An antibody Fv against a fungal CxC6-like cysteine cluster

The surface this antibody covers is rich in arginine and runs from a partly hydrophobic patch on the target's strands, across its loops, to a helix. The target is the CxC6-like cysteine cluster associated with KDZ domain-containing protein from Agaricales. Every structure and binding verdict here is a prediction from a modeled interface, not a measurement.

Target sequence: MCKDEVYGDWYRGCSHFVKSYYSGVRFDCNSQYCALSPSHVHMAVNCPCPKVATDERRIQNMFHKACDDCRSAEFARRVGR

Starting Fv: VH: QVQLQQSGAELMKPGASVKISCKATGYLPEGSDVEWVKQRPGHGLEWIGEILIEFRFTHYNEKFKGKATFTADKSSNTAYMQLSSLTSEDSAVYYCARRFGPYFITSYYWGQGTSVTVSS VL: DIKMTQSPSSMYASLGERVTITCKASQDVEDYVNWFQQKPGKSPKTLIYRSDDLHDGVPSRFSGSGSGQDYSLTISSLEYEDMGIYYCLQDMNLPLTFGSGTKLEIK

Structure prediction before any mutation:
């Protein structure tokens, strides 16, 4: 499958990648059977070939603490104890 | 359940290099760090450094810069630590440890340890 | 570097006794404190993470407490299987730093 470049932040405290933005760069998989690739050979309107890219992740910042979602979930869990 | 399997015991000559492996099996959260720890009798536990396998980001304790080098094989989920220019002070048990857990709850899981003995 | 000052370095205690081990950090570590138990010839095992959260499978007689710079591990009623060396660890900032350890023996 083709891959779309996405930038985000790494949170060491919870080991999570938090997406920030897609750069617009696509890495071509060069498959004749991938509908997103320039190498795709099918012309049919309803071709069954995949039209989904996966992520090629790039770290832009690294933080020691947990991400906001994890900090919020941890707080909720501790309060509910 | 996560299991950490380290390579076996090593008997080494001074000045040589040794490479220790740490393979994780079972379910792994994406991007978990691998911590490396040294234990000598009478010296407790010392953090050597860490590697994030997916991105190959490394952090070294200043004390071990030039002594330890981390690498990883993402496809086999295996981390490696190479110790160079071995001396008797490098004789120790070396542990790998990884943080795992659902979502926001992470706790350390430890390998069984690798004994390195450097002959005098 | 954050220094973890662990005390006592060793202790003897009787079965059923309440045992408390402390770690003082050189700066606020925001509850990023872990406690490990190590028995002779074995790897460390996690008891407590995030200062007071009990790791799965750890007996409820173990508990953690503290905030800021001052943290403790308590065993409410000591059992024979609790002998070993206990370590604290701060994992708020790199480098990660351990306390010097507490050897717990039963008299």
């Amino acid at each position: 499958m083709c891959k779309d470049e996405v930038y985000g932040d790494w949170y060491r405290g919870c080991s999570h990648f938090v997406k920030s933005y897609y750069s617009g760069v696509r890495f071509d998989c060069n498959s004749q059977y991938c509908a997103l690739s320039p190498s795709h050979v099918h012309m049919a309107v309803n071709c069954p070939c995949p039209k989904v890219a996966t992520d090629e992740r790039r770290i832009q910042n690294m933080f020691h603490k947990a991400c906001d979602d994890c900090r919020s979930a941890e707080f909720a869990r501790r309060v509910g104890r | 359940q996560v299991q950490l399997q380290q390579s076996g015991a090593e008997l080494m000559k001074p000045g040589a290099s040794v490479k220790i492996s740490c393979k994780a099996t079972g379910y792994l959260p994406e991007g978990s760090d691998v911590e490396w720890v040294k234990q000598r009798p009478g010296h407790g536990l010392e953090w050597i450094g860490e590697i994030l396998i997916e991105f190959r980001f490394t952090h070294y304790n200043e004390k071990f810069k030039g002594k330890a080098t981390f690498t990883a094989d993402k496809s086999s989920n295996t981390a490696y630590m190479q110790l160079s220019s071995l001396t008797s002070e490098d004789s120790a048990v070396y542990y790998c440890a990884r943080r795992f857990g659902p979502y926001f709850i992470t706790s350390y899981y430890w390998g069984q340890g690798t004994s390195v003995t450097v002959s005098s | 570097d954050i220094k973890m000052t662990q005390s006592p370095s060793s202790m003897y205690a009787s079965l059923g006794e309440r045992v408390t081990i402390t770690c003082k950090a050189s700066q606020d570590v925001e509850d990023y404190v872990n406690w490990f138990q190590q028995k002779p010839g074995k790897s460390p095992k996690t008891l407590i993470y995030r200062s007071d959260d009990l790791h799965d499978g750890v007996p409820s007689r173990f508990s953690g407490s503290g905030s800021g710079q001052d943290y403790s591990l308590t065993i409410s009623s000591l059992e024979y299987e609790d002998m070993g060396i206990y370590y604290c660890l701060q994992d708020m900032n790199l480098p990660l730093t351990f306390g010097s350890g507490t050897k717990l023996e039963i008299k």

Numbering is sequential along each chain. At the outset, VH Glu35 and Glu50 pair with target Arg12, VH Glu30 and Glu54 pair with target Arg57, and VL Asp52 and Asp53 meet the helix's arginines. Each candidate is compared with the parent, the best design so far.

1. With glycine in place of VH Phe104 and leucine in place of VH Ile105, predicted binding is about unchanged, and the parent stays. Gly104 gives up the ring's packing against target Cys70, Ala73 and Glu74, while Leu105 rests on target Arg77 as isoleucine did. The ring seems dispensable.

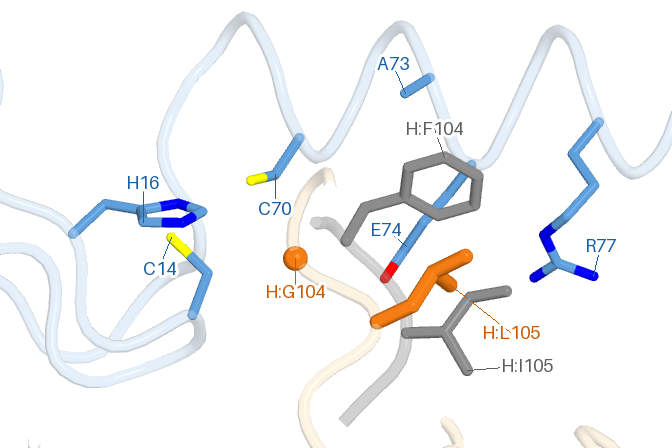
VH Gly104 and Leu105 near target Cys70, Ala73, Glu74 and Arg77, with old side chains gray, new ones orange and target residues blue. Here and below, any dashes link polar atoms that lie close in one sampled model; some don't hold up in repeat predictions, and the text doesn't count them.

2. Aspartate in place of VH Glu30, with asparagine in place of VH Leu52, has a neutral predicted effect and is not kept. The shorter acid loses target Arg57, and Asn52 only grazes target Trp10. VH Phe57 now packs against that tryptophan, perhaps compensating.

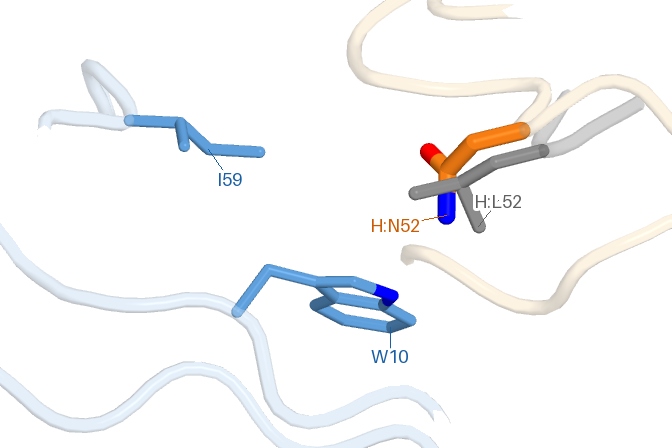
VH Asn52 in place of leucine, with target Trp10 and Ile59.

3. Tyrosine in place of VH Glu50, isoleucine in place of VH Phe55 and alanine in place of VH Arg99 make a poorer predicted binder. The model cannot place it reliably. In the parent, Glu50 and Arg99 hold target Arg12 by its charge and backbone, and Phe55 covers target Trp10, Arg57 and Ile59, so any of these losses could matter.

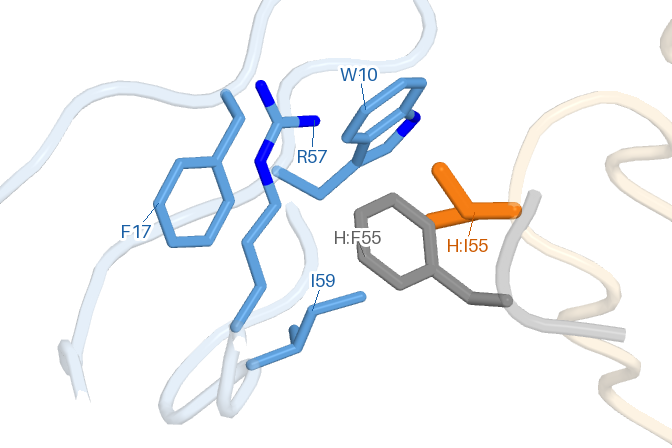
VH Ile55 in place of phenylalanine, with target Trp10, Phe17, Arg57 and Ile59.

4. Tyrosine in place of VH Phe55, with threonine in place of VL Asn93, is predicted to diminish binding. Again the pose is uncertain. Asn93 only brushed target His64, so suspicion falls on the hydroxyl added to the well-packed ring, though neither mutation is isolated.

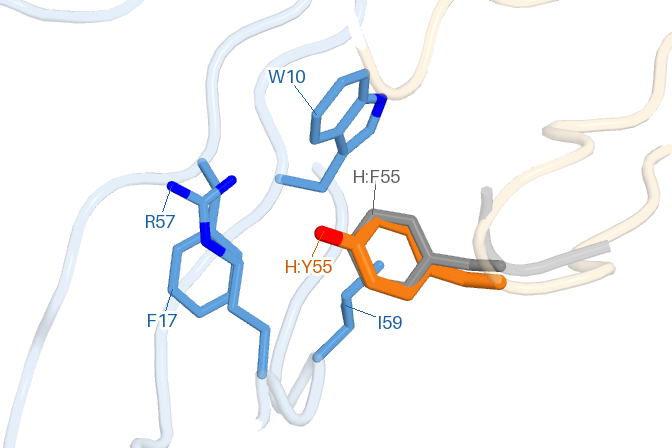
VH Tyr55 in place of phenylalanine, with target Trp10, Phe17, Arg57 and Ile59.

5. Phenylalanine in place of VL Leu94 is predicted to boost binding, and this candidate becomes the parent. The ring keeps leucine's contacts with target Arg12 and His64 and also reaches Met62, probably filling the space better. Nearby, VL Asp91 gains a salt bridge to Arg12.

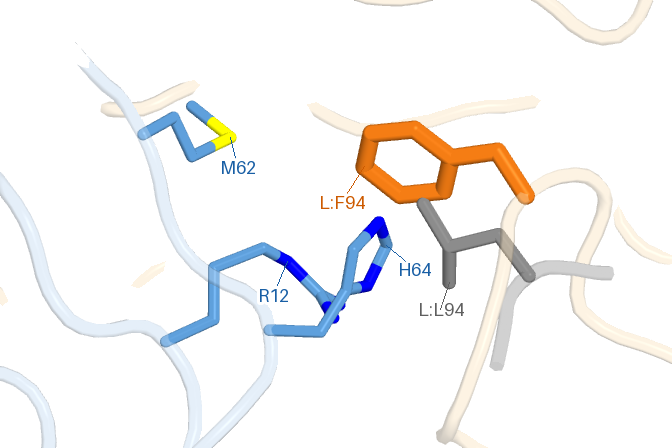
VL Phe94 in place of leucine, with target Arg12, Met62 and His64.

6. Next come aspartate in place of VH Glu50, valine in place of VH Phe55 and glutamate in place of VH Arg99, and the predicted effect is strongly negative. No dependable pose emerges. More acid near target Arg12 might look attractive, but these mutations also shorten its salt-bridge partner, replace the arginine bonded to its backbone and remove a ring from the strands.

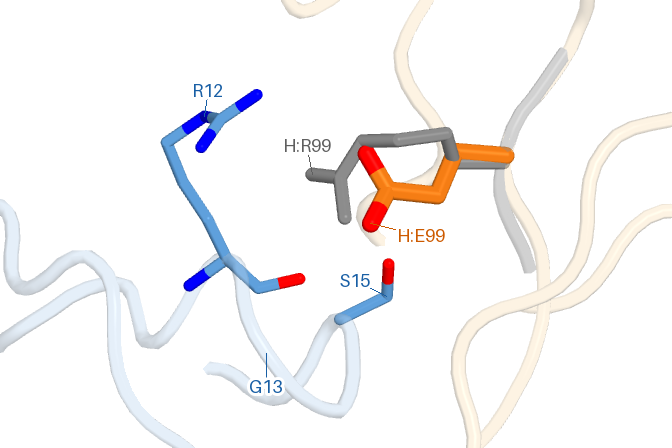
VH Glu99 in place of arginine, laid onto the parent's pose, with target Arg12, Gly13 and Ser15.

7. Leucine in place of VH Ile105, tyrosine in place of VL Asp31 and leucine in place of VL Met92 give a better predicted binder, and all three carry forward. Both leucines keep their predecessors' contacts, Leu105 with target Glu74 and Leu92 with target His64 and Lys65. Tyr31 packs against target Arg78, where aspartate had no stable partner. That is a plausible source of the gain, though untested alone.

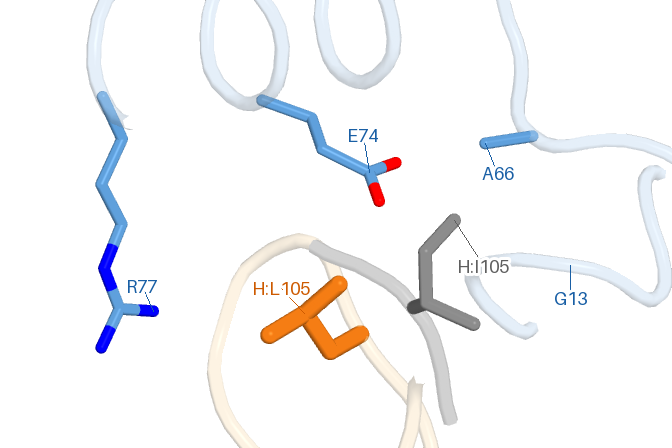
VH Leu105 in place of isoleucine, with target Gly13, Ala66, Glu74 and Arg77.

8. Putting leucine back in place of VL Phe94 is inferior by the score. This position loses target Met62, and VL Leu92 loses its backbone hydrogen bond to target His64. The reversal supports the value of the ring, which stays.

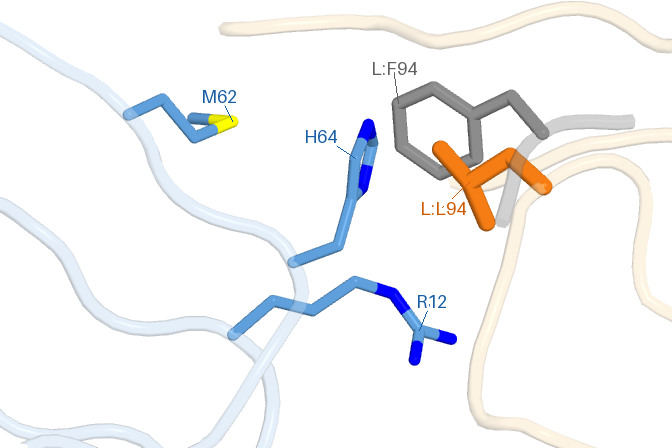
VL Leu94 in place of phenylalanine, with target Arg12, Met62 and His64.

9. Leucine in place of VH Phe55 and isoleucine in place of VH Phe57 are predicted to diminish binding sharply. Ile57 packs against target Ile59 and Met62, but Leu55 no longer reaches target Arg57, and VH Glu54 loses its salt bridge there. Hydrophobicity alone seems insufficient; a flat ring may suit the arginine better.

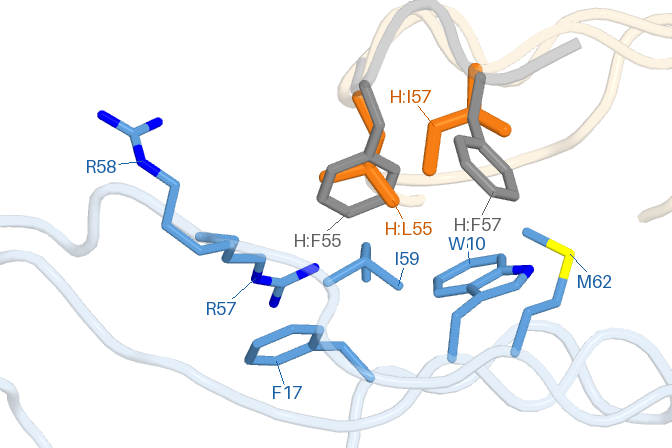
VH Leu55 and Ile57 in place of phenylalanines, with target Trp10, Phe17, Arg57, Ile59 and Met62.

10. Serine in place of VH Gly101 comes out level by the score, so the parent stands. Serine makes hydrogen bonds to target Gly13 and Ser15, where glycine had no lasting contact. Meanwhile VH Phe104 and Thr106 lose packing against target Cys70 and Cys14, which may cancel the benefit.

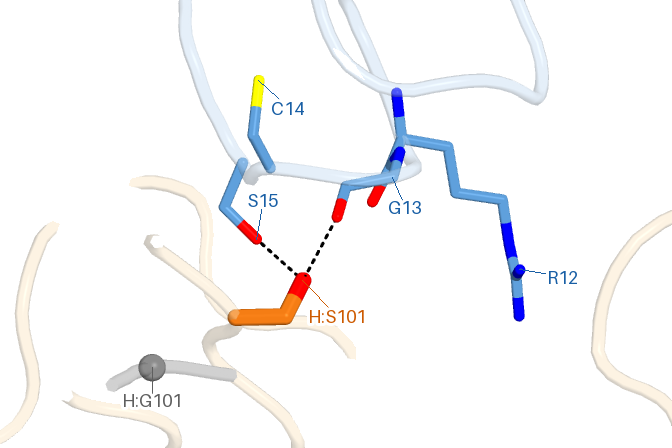
VH Ser101 in place of glycine, with target Arg12, Gly13, Cys14 and Ser15.

11. With tryptophan in place of VH Glu54, leucine in place of VL Tyr32 and aspartate in place of VL Phe94, we have a much poorer predicted binder. Trp54 forfeits the salt bridge to target Arg57. Leu32 keeps target Lys65 but loses Gly13 and Ala66, and Asp94 trades the ring's packing for a hydrogen bond to target His64. The blame may be shared.

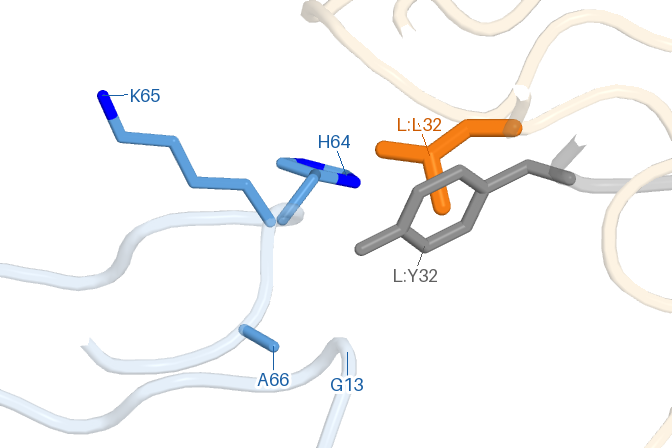
VL Leu32 in place of tyrosine, with target Gly13, His64, Lys65 and Ala66.

12. For alanine in place of VH Gly31, tyrosine in place of VH Phe55 and valine in place of VL Leu96, the predicted effect is negative. Ala31 and Val96 make little or no contact. Tyr55 keeps its packing and hydrogen-bonds to target Arg57, but VH Glu30 and Glu54 both lose their salt bridges to that arginine. The hydroxyl may be displacing better partners.

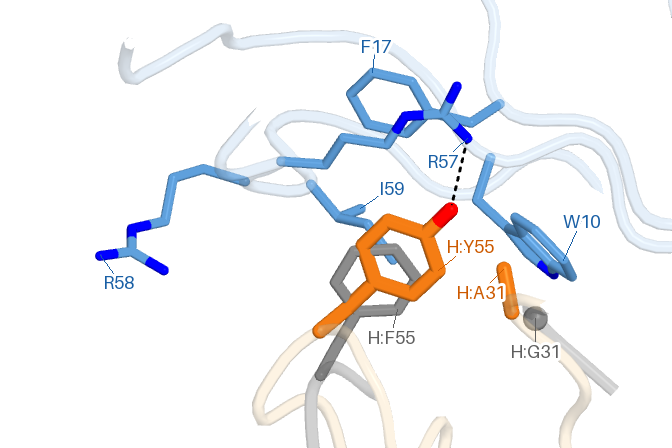
VH Tyr55 and Ala31 in place of phenylalanine and glycine, with target Trp10, Phe17, Arg57 and Ile59.

13. A candidate with arginine in place of VH Tyr103 and glycine in place of VH Thr106 is inferior by the score. Tyr103 hardly touched the target, whereas Arg103 brings positive charge close to target Arg77. Gly106 abandons threonine's packing on target Cys14 and Ser15. Repulsion and lost packing could both contribute.

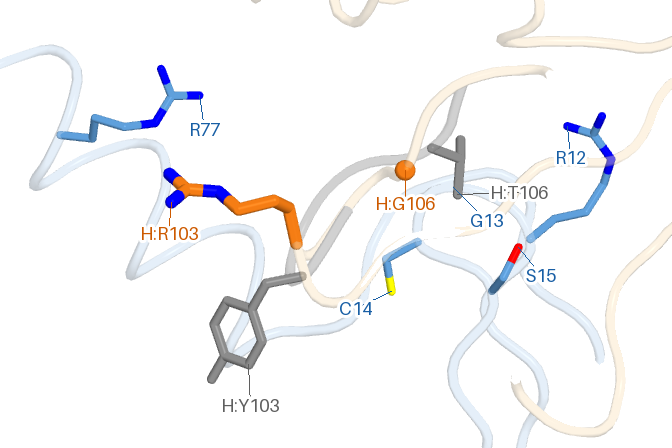
VH Gly106 and Arg103 in place of threonine and tyrosine, with target Arg12, Cys14, Ser15 and Arg77.

14. Lysine in place of VL Tyr32 is predicted to diminish binding. Tyrosine lay against target Gly13 and Lys65 and hydrogen-bonded to the backbone of Ala66; lysine merely skims Gly13. VL Glu30 also loses its salt bridge to Lys65. This loop seems to prefer a ring that can donate a hydrogen bond.

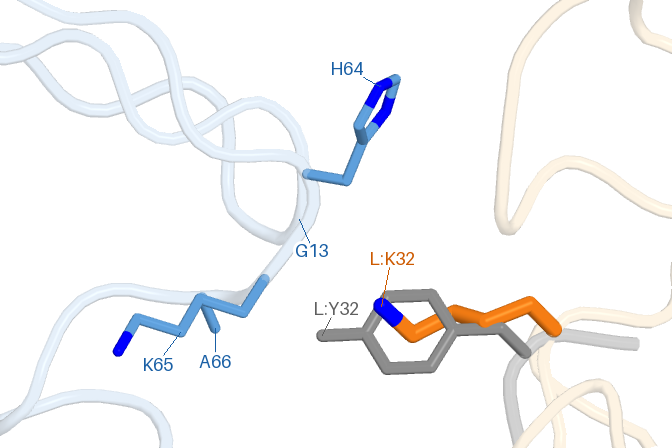
VL Lys32 in place of tyrosine, with target Gly13, His64, Lys65 and Ala66.

15. Aspartate in place of VH Gly31, with glycine in place of VH Phe104, is superior by the score, and both are kept. Where glycine scarcely made contact, Asp31 packs against target Trp10 and pairs with Arg57, while VH Glu54 lets go of that arginine. Gly104 again surrenders its packing on the helix. Since it came with no net change in the first candidate, Asp31 is the likelier contributor, though this is an inference.

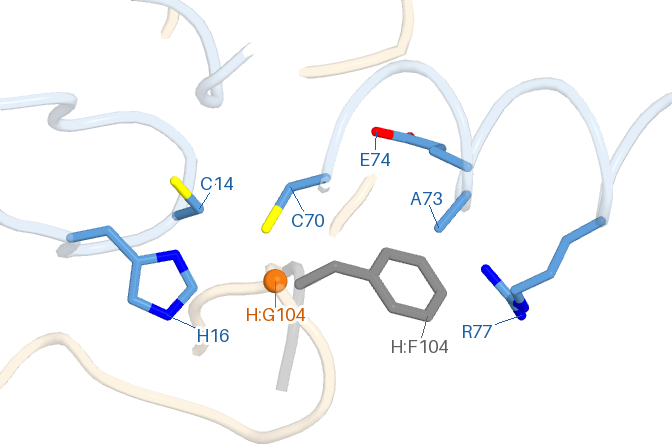
VH Gly104 in place of phenylalanine, with target Cys14, His16, Cys70, Ala73, Glu74 and Arg77.

That candidate is the best overall, carrying VH Asp31, Gly104 and Leu105 and VL Tyr31, Leu92 and Phe94. It is a far better predicted binder than the starting Fv, with moderate confidence in its modeled interface.

Final Fv: VH: QVQLQQSGAELMKPGASVKISCKATGYLPEDSDVEWVKQRPGHGLEWIGEILIEFRFTHYNEKFKGKATFTADKSSNTAYMQLSSLTSEDSAVYYCARRFGPYGLTSYYWGQGTSVTVSS VL: DIKMTQSPSSMYASLGERVTITCKASQDVEYYVNWFQQKPGKSPKTLIYRSDDLHDGVPSRFSGSGSGQDYSLTISSLEYEDMGIYYCLQDLNFPLTFGSGTKLEIK

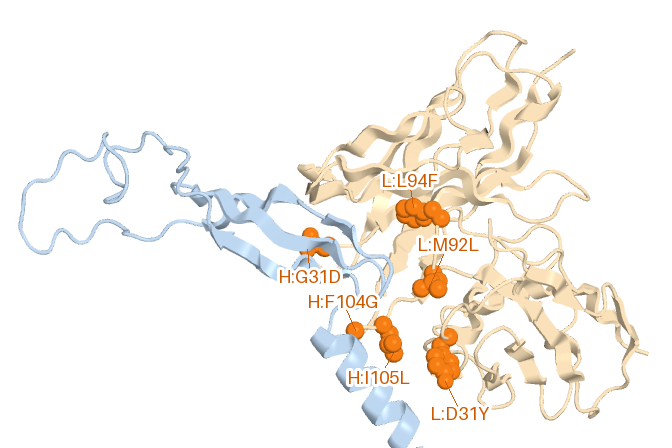
The final complex, with the target pale blue, the binder pale orange and side chains that differ from the start as orange spheres.

So what does this target want? The predictions favor acids facing its arginines: VH Glu35 and Glu50 at Arg12, VH Glu30 and Asp31 at Arg57, and VL Asp52 and Asp53 at Arg77, Arg78 and Arg81. They also favor well-placed rings, most clearly VL Phe94 against target Arg12, Met62 and His64, and VL Tyr32 against the loops. Support for VH Phe55 and Phe57 on the strands, VL Tyr31 on target Arg78, and VH Arg99 on the backbone of target Arg12 comes from combined mutations, while VH position 104 can do without a ring. The predictions argue against replacing the central rings with aliphatic or charged side chains and, more tentatively, against tyrosine at VH position 55 or new positive charge beside the helix.